Side-chain substitutions in a minibinder directed at adenylate kinase

The target is adenylate kinase: MNLQRDRSAWLHGPEHRCQQPPPHVTQPRRIVLLGAPGVGKGTQAALLSAALGACHLSTGDIFRLARATSPRDLTPAMHVAIERMGRGELVSDETVLLIVRERLSCLTCRGGFLLDGFPRTVPQAAALDVLLQHAGVGIDAIISYELPEPEIIARIGGRRTCPLCKAVFHTQLRAPRRAGYCDTCGTELVLRDDDQPGAVHVRQNAYLESTAPLLAYYSNQGLLVHVSATGTPEEVFARSSLALATFFGS

The starting binder is: DEPLRTVEVIDPDGEIINLKVKPSEITRKGLRFILQRFYYLNYGEDFDASDMELVKRSDGSYVLYVDE

Here is the predicted structure of the unmutated complex.
Amino acid sequence: MNLQRDRSAWLHGPEHRCQQPPPHVTQPRRIVLLGAPGVGKGTQAALLSAALGACHLSTGDIFRLARATSPRDLTPAMHVAIERMGRGELVSDETVLLIVRERLSCLTCRGGFLLDGFPRTVPQAAALDVLLQHAGVGIDAIISYELPEPEIIARIGGRRTCPLCKAVFHTQLRAPRRAGYCDTCGTELVLRDDDQPGAVHVRQNAYLESTAPLLAYYSNQGLLVHVSATGTPEEVFARSSLALATFFGS
Amino acid sequence: DEPLRTVEVIDPDGEIINLKVKPSEITRKGLRFILQRFYYLNYGEDFDASDMELVKRSDGSYVLYVDE
């Protein structure tokens, strides 16, 4: 049975407590997950959370919940963030840090964590280091999930989608029984606009522009663990597990 | 250099994002790029829309409908 973590304190922030405490793990690990769009980082976060008992701390989940929350129930920092995002703007490093600081109990949780979506910039990473140091904990490792752009293009470019029932196939990895047609409804499959090579290239470039300095920051601290995202989710998870065991055993 | 225009994006959850963009970026490809940066940098998520429909209203404003 997978460990399912109560994330109420993370999602709702100050004045909230998890109703189910984390499992008591012998060596809690505090890990940051990095990876370009399309490498399957979210799937790996779920697998690692279940295996380690660590809480998956996603900033995307916080912002998504906050968008559905009455403004009266938002902290000042979260209110600023939601207003900026409603204007199509980026939330500042300072504002993101205030929001993370509101959830400090999750950063010191006895189960450890997998941070996802934060930090995304060097100023955020430096501020996180200071915050954790004051709380008496630290980051144990950074996992960077990596896949060369040609392989990302091949993975996404082989996708075919049924426009009627939305079933997804892959010309090489999960081919339909009759080429070009949906197994369920027989409709002719299409290549989505988002799966065109140009769209994939744009996603990759956005990642590279924002993440390269962050990778250098963590590499200089000796915390960076590179994991190939090639293959099935299970194969990638096995590589993650081995890489972490090797990293912590050295 | 060009004055920014607003594109009202209605995301899959029905929430509204008011993007301020150059007129040259008001294309499906241009708005795709902007939304990919927006979602990655704010949510840490890949923007993976199954369909997008860009509509110019009679008053000259733009709306982008995004499906999952």
């Amino acid at each position: 049975m997978n460990l399912q973590r109560d994330r109420s304190a993370w999602l709702h922030g100050p004045e909230h407590r998890c109703q189910q405490p984390p499992p008591h793990v012998t060596q809690p690990r505090r890990i940051v997950l990095l990876g370009a769009p399309g490498v399957g980082k979210g799937t790996q976060a779920a697998l690692l959370s279940a295996a380690l008992g660590a809480c998956h701390l996603s900033t995307g989940d916080i912002f998504r919940l906050a968008r559905a929350t009455s403004p009266r129930d938002l902290t000042p920092a979260m209110h600023v963030a939601i207003e900026r995002m409603g204007r199509g703007e980026l939330v500042s490093d300072e504002t993101v840090l205030l929001i993370v600081r509101e959830r400090l109990s999750c950063l010191t949780c006895r189960g450890g964590f997998l941070l996802d979506g934060f930090p995304r910039t060097v100023p955020q990473a430096a501020a996180l280091d200071v915050l954790l140091q004051h709380a008496g904990v630290g980051i144990d490792a950074i996992i960077s999930y990596e896949l060369p752009e040609p392989e990302i293009i091949a993975r996404i470019g082989g996708r075919r989608t049924c426009p009627l029932c939305k079933a997804v196939f892959h010309t090489q990895l999960r081919a339909p029984r009759r080429a070009g047609y949906c197994d369920t409804c027989g409709t002719e499959l299409v290549l989505r606009d988002d799966d065109q090579p140009g769209a994939v290239h744009v996603r990759q470039n956005a990642y590279l522009e924002s993440t390269a300095p962050l990778l250098a920051y963590y590499s200089n601290q000796g915390l960076l663990v590179h994991v190939s995202a090639t293959g099935t989710p299970e194969e990638v998870f096995a590589r993650s597990s081995l890489a972490l065991a090797t990293f912590f055993g050295s | 250099d060009e004055p920014l225009r607003t594109v009202e994006v209605i995301d899959p959850d029905g929430e509204i994002i008011n993007l301020k963009v150059k007129p040259s970026e008001i294309t499906r490809k241009g708005l795709r790029f902007i939304l990919q940066r927006f979602y990655y940098l704010n949510y840490g998520e890949d923007f993976d829309a199954s369909d997008m429909e860009l509509v110019k209203r009679s008053d000259g404003s733009y709306v982008l409908y995004v499906d999952e």

All structures and outcomes described here are computational predictions, and none is confirmed by experiment.

The first round introduces K29S, N42Y and D51E into the binder, and much predicted affinity is lost as a result. Of the original residues, only N42, on the binder's first helix, steadily engages the target, lying against its M85 and L90 and hydrogen bonding to its backbone at E89 and V91. Tyrosine may be too bulky here, but the variant cannot be placed reliably enough to tell. The starting design remains the reference, the best design so far.

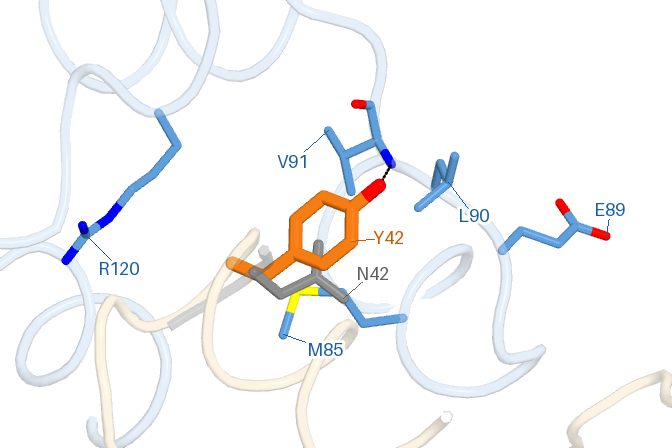
Binder N42Y near target M85, E89, L90 and V91, with the old side chain in gray, the new one in orange and target residues in blue. In every panel, a dashed line is a polar contact in that particular model; the discussion ignores those that don't recur across predictions.

Comparing L41Y, N42Y and D51E with the reference gives a strongly negative outcome for computed binding. Binder L41 originally rests on target L90 and forms a backbone hydrogen bond to target R120. The variant again lacks a dependable pose, so suspicion falls on the two shared substitutions, particularly N42Y at the interface.

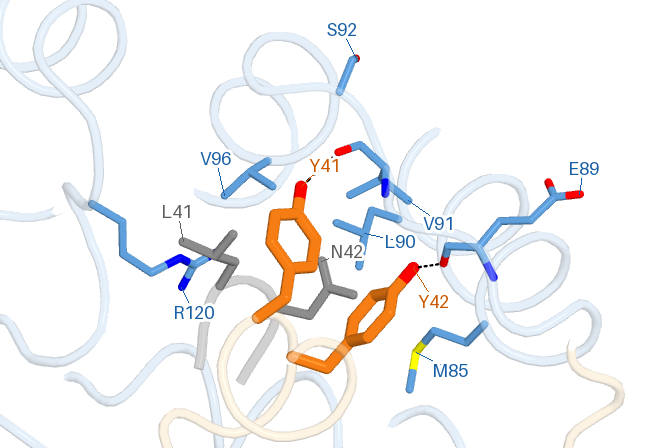
Binder N42Y and L41Y near target M85, L90, V91 and R120.

The D11S, E15F and L64V variant is predicted to perform on par with the reference and is not kept. On the binder's second strand, F15 reaches target I82, M85 and G86 as well as the R67 that E15 touches. However, binder S11 gives up the salt bridge to that arginine, possibly offsetting the added nonpolar contact. Binder position 64 makes no lasting contact with either side chain.

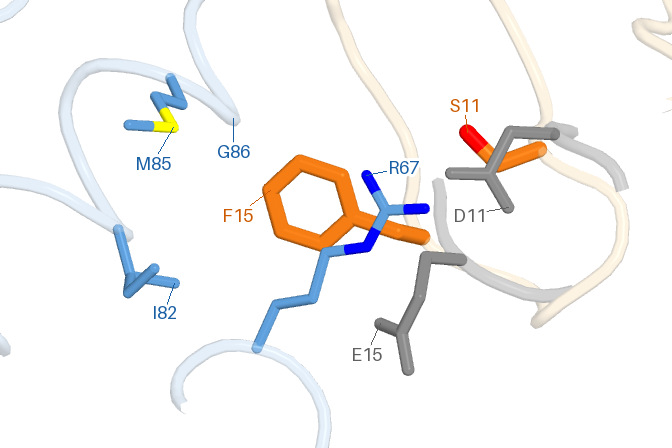
Binder E15F and D11S with target R67, I82, M85 and G86.

Pairing E15F with L41Y is roughly binding-neutral in the model, leaving the reference unchanged. F15 covers the same patch, while Y41 stays on target L90 but loses the backbone hydrogen bond to target R120. A backbone hydrogen bond from binder Y43 to target G60 and a salt bridge from binder R28 to target D193 also disappear, so gains and losses may cancel.

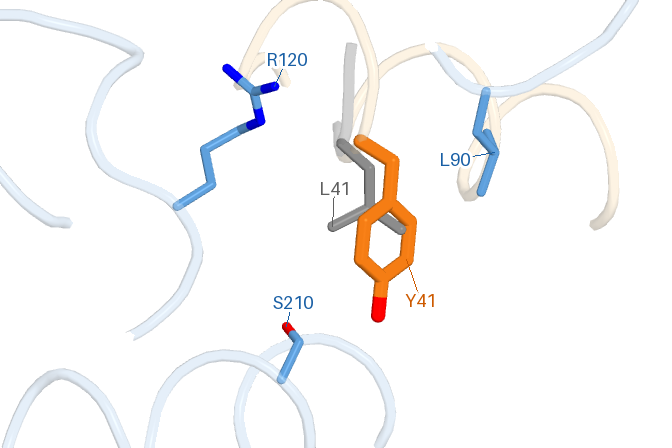
Binder L41Y with target L90, R120 and S210.

Applied to the reference, N18A and S50F disfavor predicted binding. Binder position 18 keeps its backbone hydrogen bond with target G86, and F50, in a loop, settles against target P163 and R192, where serine only grazes the arginine. These contacts do not explain the decline.

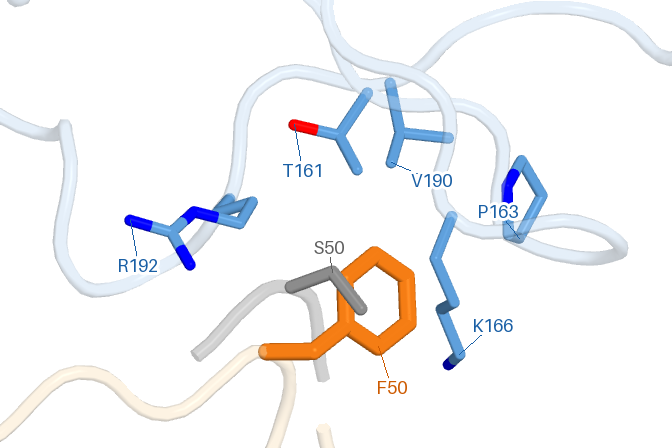
Binder S50F near target P163, K166 and R192.

As a result of I17V and L19V, predicted affinity falls. The original second-strand residues make only glancing contact around target G88, and the variant has no trustworthy placement. Shortening both side chains may loosen the packing that positions this strand.

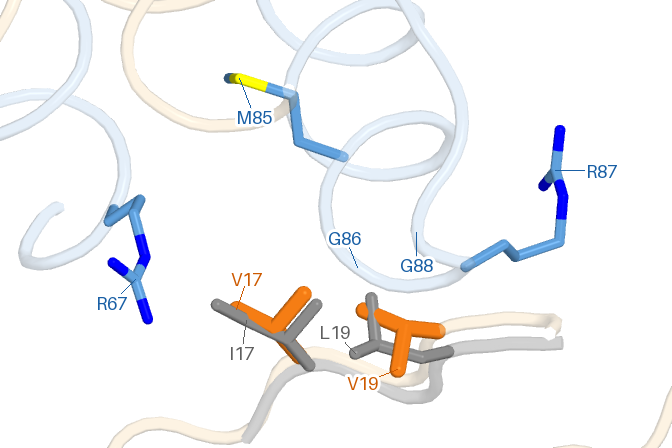
Binder I17V and L19V beside target M85, G86 and G88.

Q36K and L41Q, computed against the reference, are strongly negative for binding. In the reference, binder Q36 lies along target R203 and binder L41 against target L90. No reliable complex emerges, but lysine could be repelled by the arginine, and glutamine offers the leucine a less hydrophobic partner.

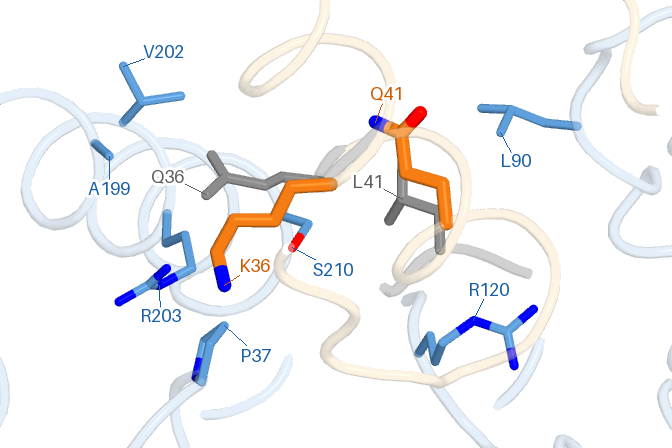
Binder L41Q and Q36K, superimposed on the reference pose, near target P37, L90, R120 and R203.

The N18E, K29S and L41Y variant is predicted to perform better than the reference and replaces it. Whereas K29 makes no steady contact, the small S29 fits against target D194 and hydrogen bonds to its backbone. E18 extends backbone pairing from target G86 to G88. Y41 retains the contacts with target L90 and R120, adding packing on T121 and a hydrogen bond to S210. All three are carried forward, although their individual contributions are unresolved.

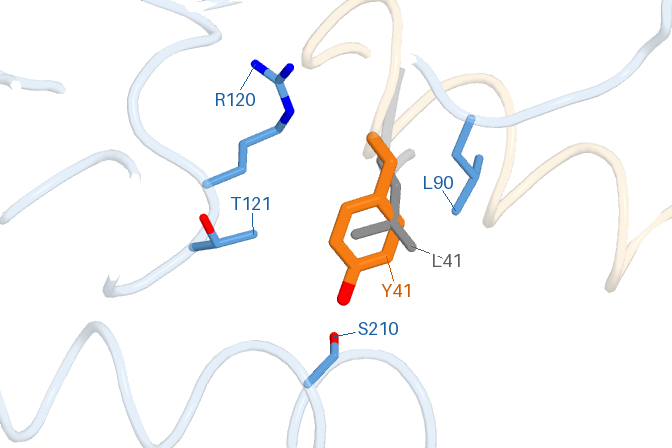
Binder L41Y with target L90, R120, T121 and S210.

The combination of D11L and N42Y is a large loss for modelled binding. L11 cannot form the salt bridge to target R67. Y42 keeps the hydrogen bonds to the target backbone and touches more residues, including target F63, but the binder shifts and its R28 leaves target R192 and D194. The ring may fit only at the expense of contacts elsewhere. Every variant containing N42Y so far fares much worse, though none isolates it.

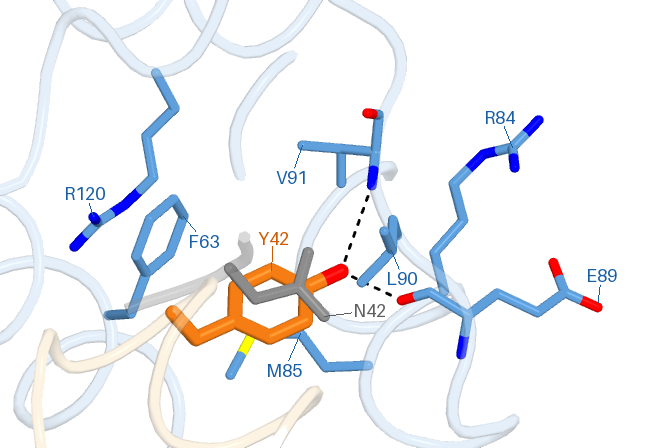
Binder N42Y among target F63, M85, E89, L90 and V91.

Applied together, E15F and E45D favor predicted binding, giving a new reference. F15 again spreads over target R67, I82, M85 and G86. The shorter D45 preserves the salt bridge with target R64 while no longer sitting close to the negatively charged target D61. Because earlier combinations containing E15F are neutral, relief of this repulsion may matter, as may the changed background.

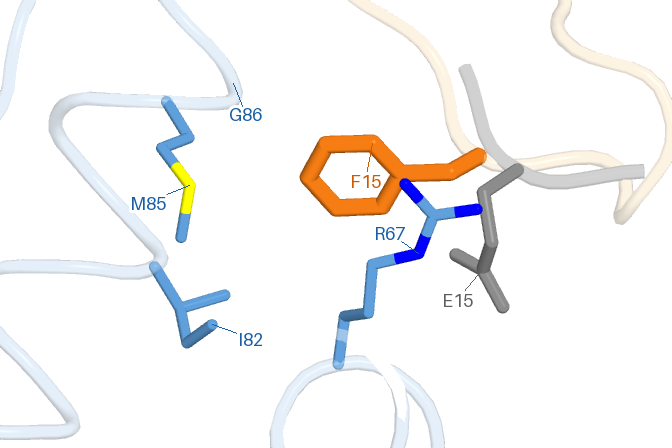
Binder E15F with target R67, I82, M85 and G86.

With F33W and Y43L, both on the first helix, computed affinity declines. W33 stays on target R203 and A206 but loses V202. L43 retains target F63 and M85, yet gives up packing on G60, R64 and R67 and the hydrogen bond to R67. Leucine lacks tyrosine's reach and hydroxyl, a plausible cost, though tryptophan may also contribute.

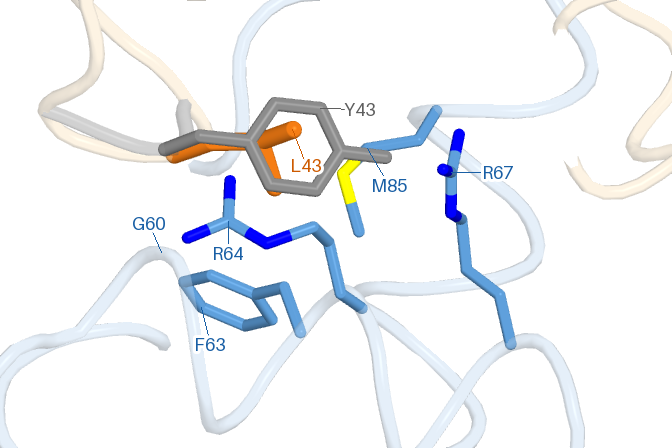
Binder Y43L among target G60, F63, R64, R67 and M85.

Set against the reference, R28E and F38K give a strongly negative prediction for binding. R28E reverses a charge that pairs with target D194, while F38K puts a charge where an aromatic ring covers target M85, G88 and E89. Either could be damaging, and the variant's position is too uncertain to distinguish them.

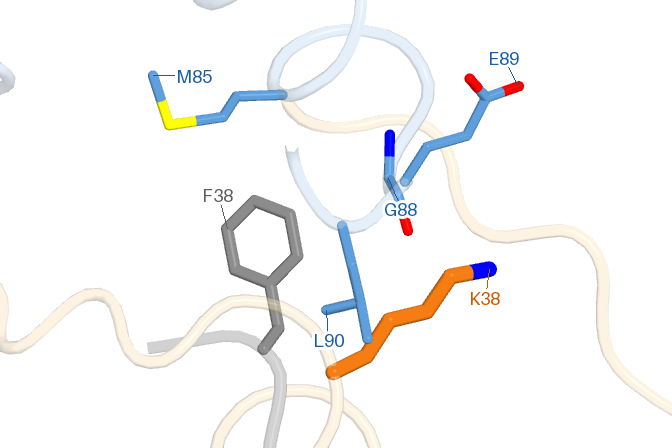
Binder F38K, superimposed on the reference pose, near target M85, G88, E89 and L90.

The S50F and D51E variant outperforms the reference in predicted binding and takes its place. E51, on the third strand, maintains the salt bridge that D51 now makes with target R192, while F50 loses serine's backbone hydrogen bond to that residue and has no stable partner. The benefit may be indirect, since binder S29 and Y40 gain hydrogen bonds to the target backbone at D193 and G35, respectively, although other hydrogen bonds disappear.

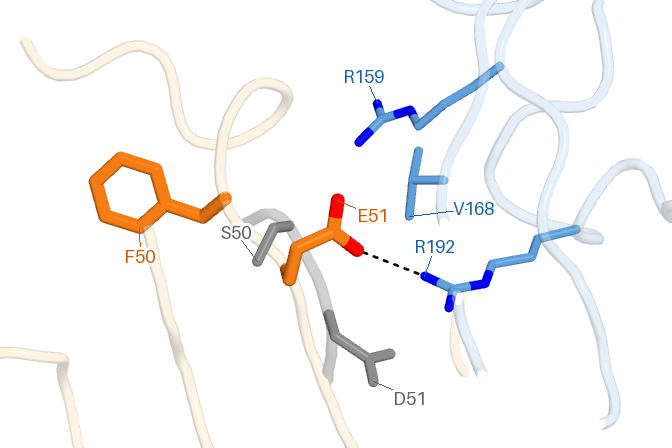
Binder D51E and S50F near target R159, V168 and R192.

Combining R28K with Q36A is a loss for predicted binding. K28 keeps the positive charge but neither the salt bridge to target D194 nor the packing around it, suggesting that arginine's length and shape matter. A36 still touches target R203 but no longer reaches P37. Either substitution could account for the result.

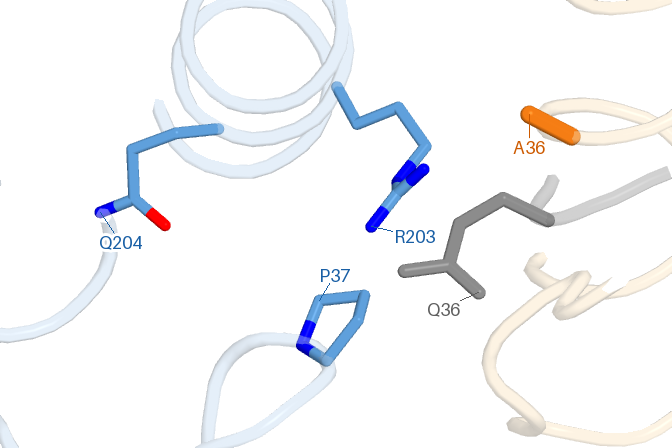
Binder Q36A with target P37, R203 and Q204.

Introduced into the reference, S29K, F33Y and E51D strongly disfavor modelled binding. K29 loses serine's hydrogen bonds to the target backbone at D193 and D194. Y33 keeps target A206 but leaves V202 and R203, and the shorter D51 loses the salt bridge to target R192. Since aspartate forms that bridge in an earlier reference, length alone is unlikely to explain its loss.

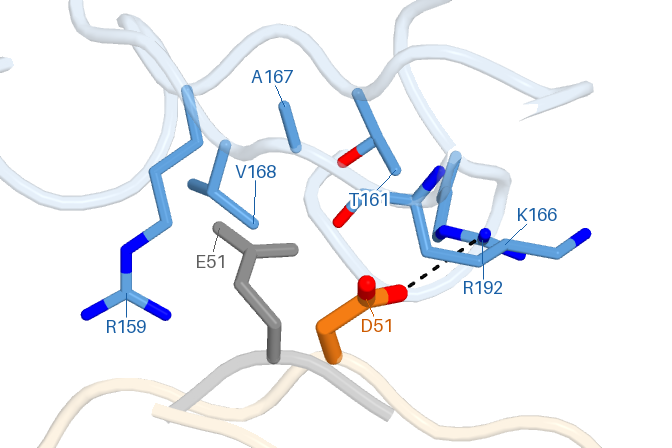
Binder E51D near target T161, K166, V168 and R192.

The best design overall carries E15F, N18E, K29S, L41Y, E45D, S50F and D51E, has a confidently modelled interface, and is predicted to bind far better than the start: DEPLRTVEVIDPDGFIIELKVKPSEITRSGLRFILQRFYYYNYGDDFDAFEMELVKRSDGSYVLYVDE

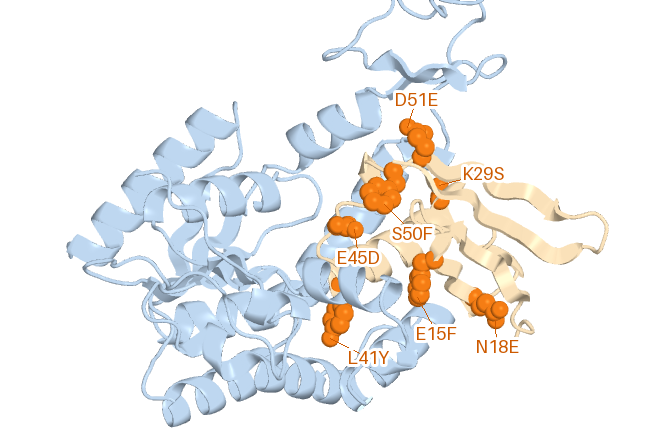
The final complex, with the target in pale blue, the binder in pale orange and side chains that differ from the start as orange spheres.

The predictions favor an interface carried by the binder's first helix, although each preference is inferred from grouped substitutions. Aromatic residues supply much of the packing: binder F33 on target V202, R203 and A206, binder F38 and Y43 around target M85, binder Y40 near target P37 and Y207, and binder Y41 on target L90, supported from the second strand by F15. Compact polar residues, binder S29 and N42, suit the exposed target backbone, while binder Q36 spans target P37 and R203. Charges complete the fit, with binder R28 and R32 facing target D194, and acidic binder residues 11, 45 and 51 facing target R67, R64 and R192, respectively. On the binder, the predictions argue against tyrosine at 42, larger rings at 33, lysine at 29, 36 or 38, glutamine at 41, replacing R28, and shortening the side chains at 17, 19, 36 or 43.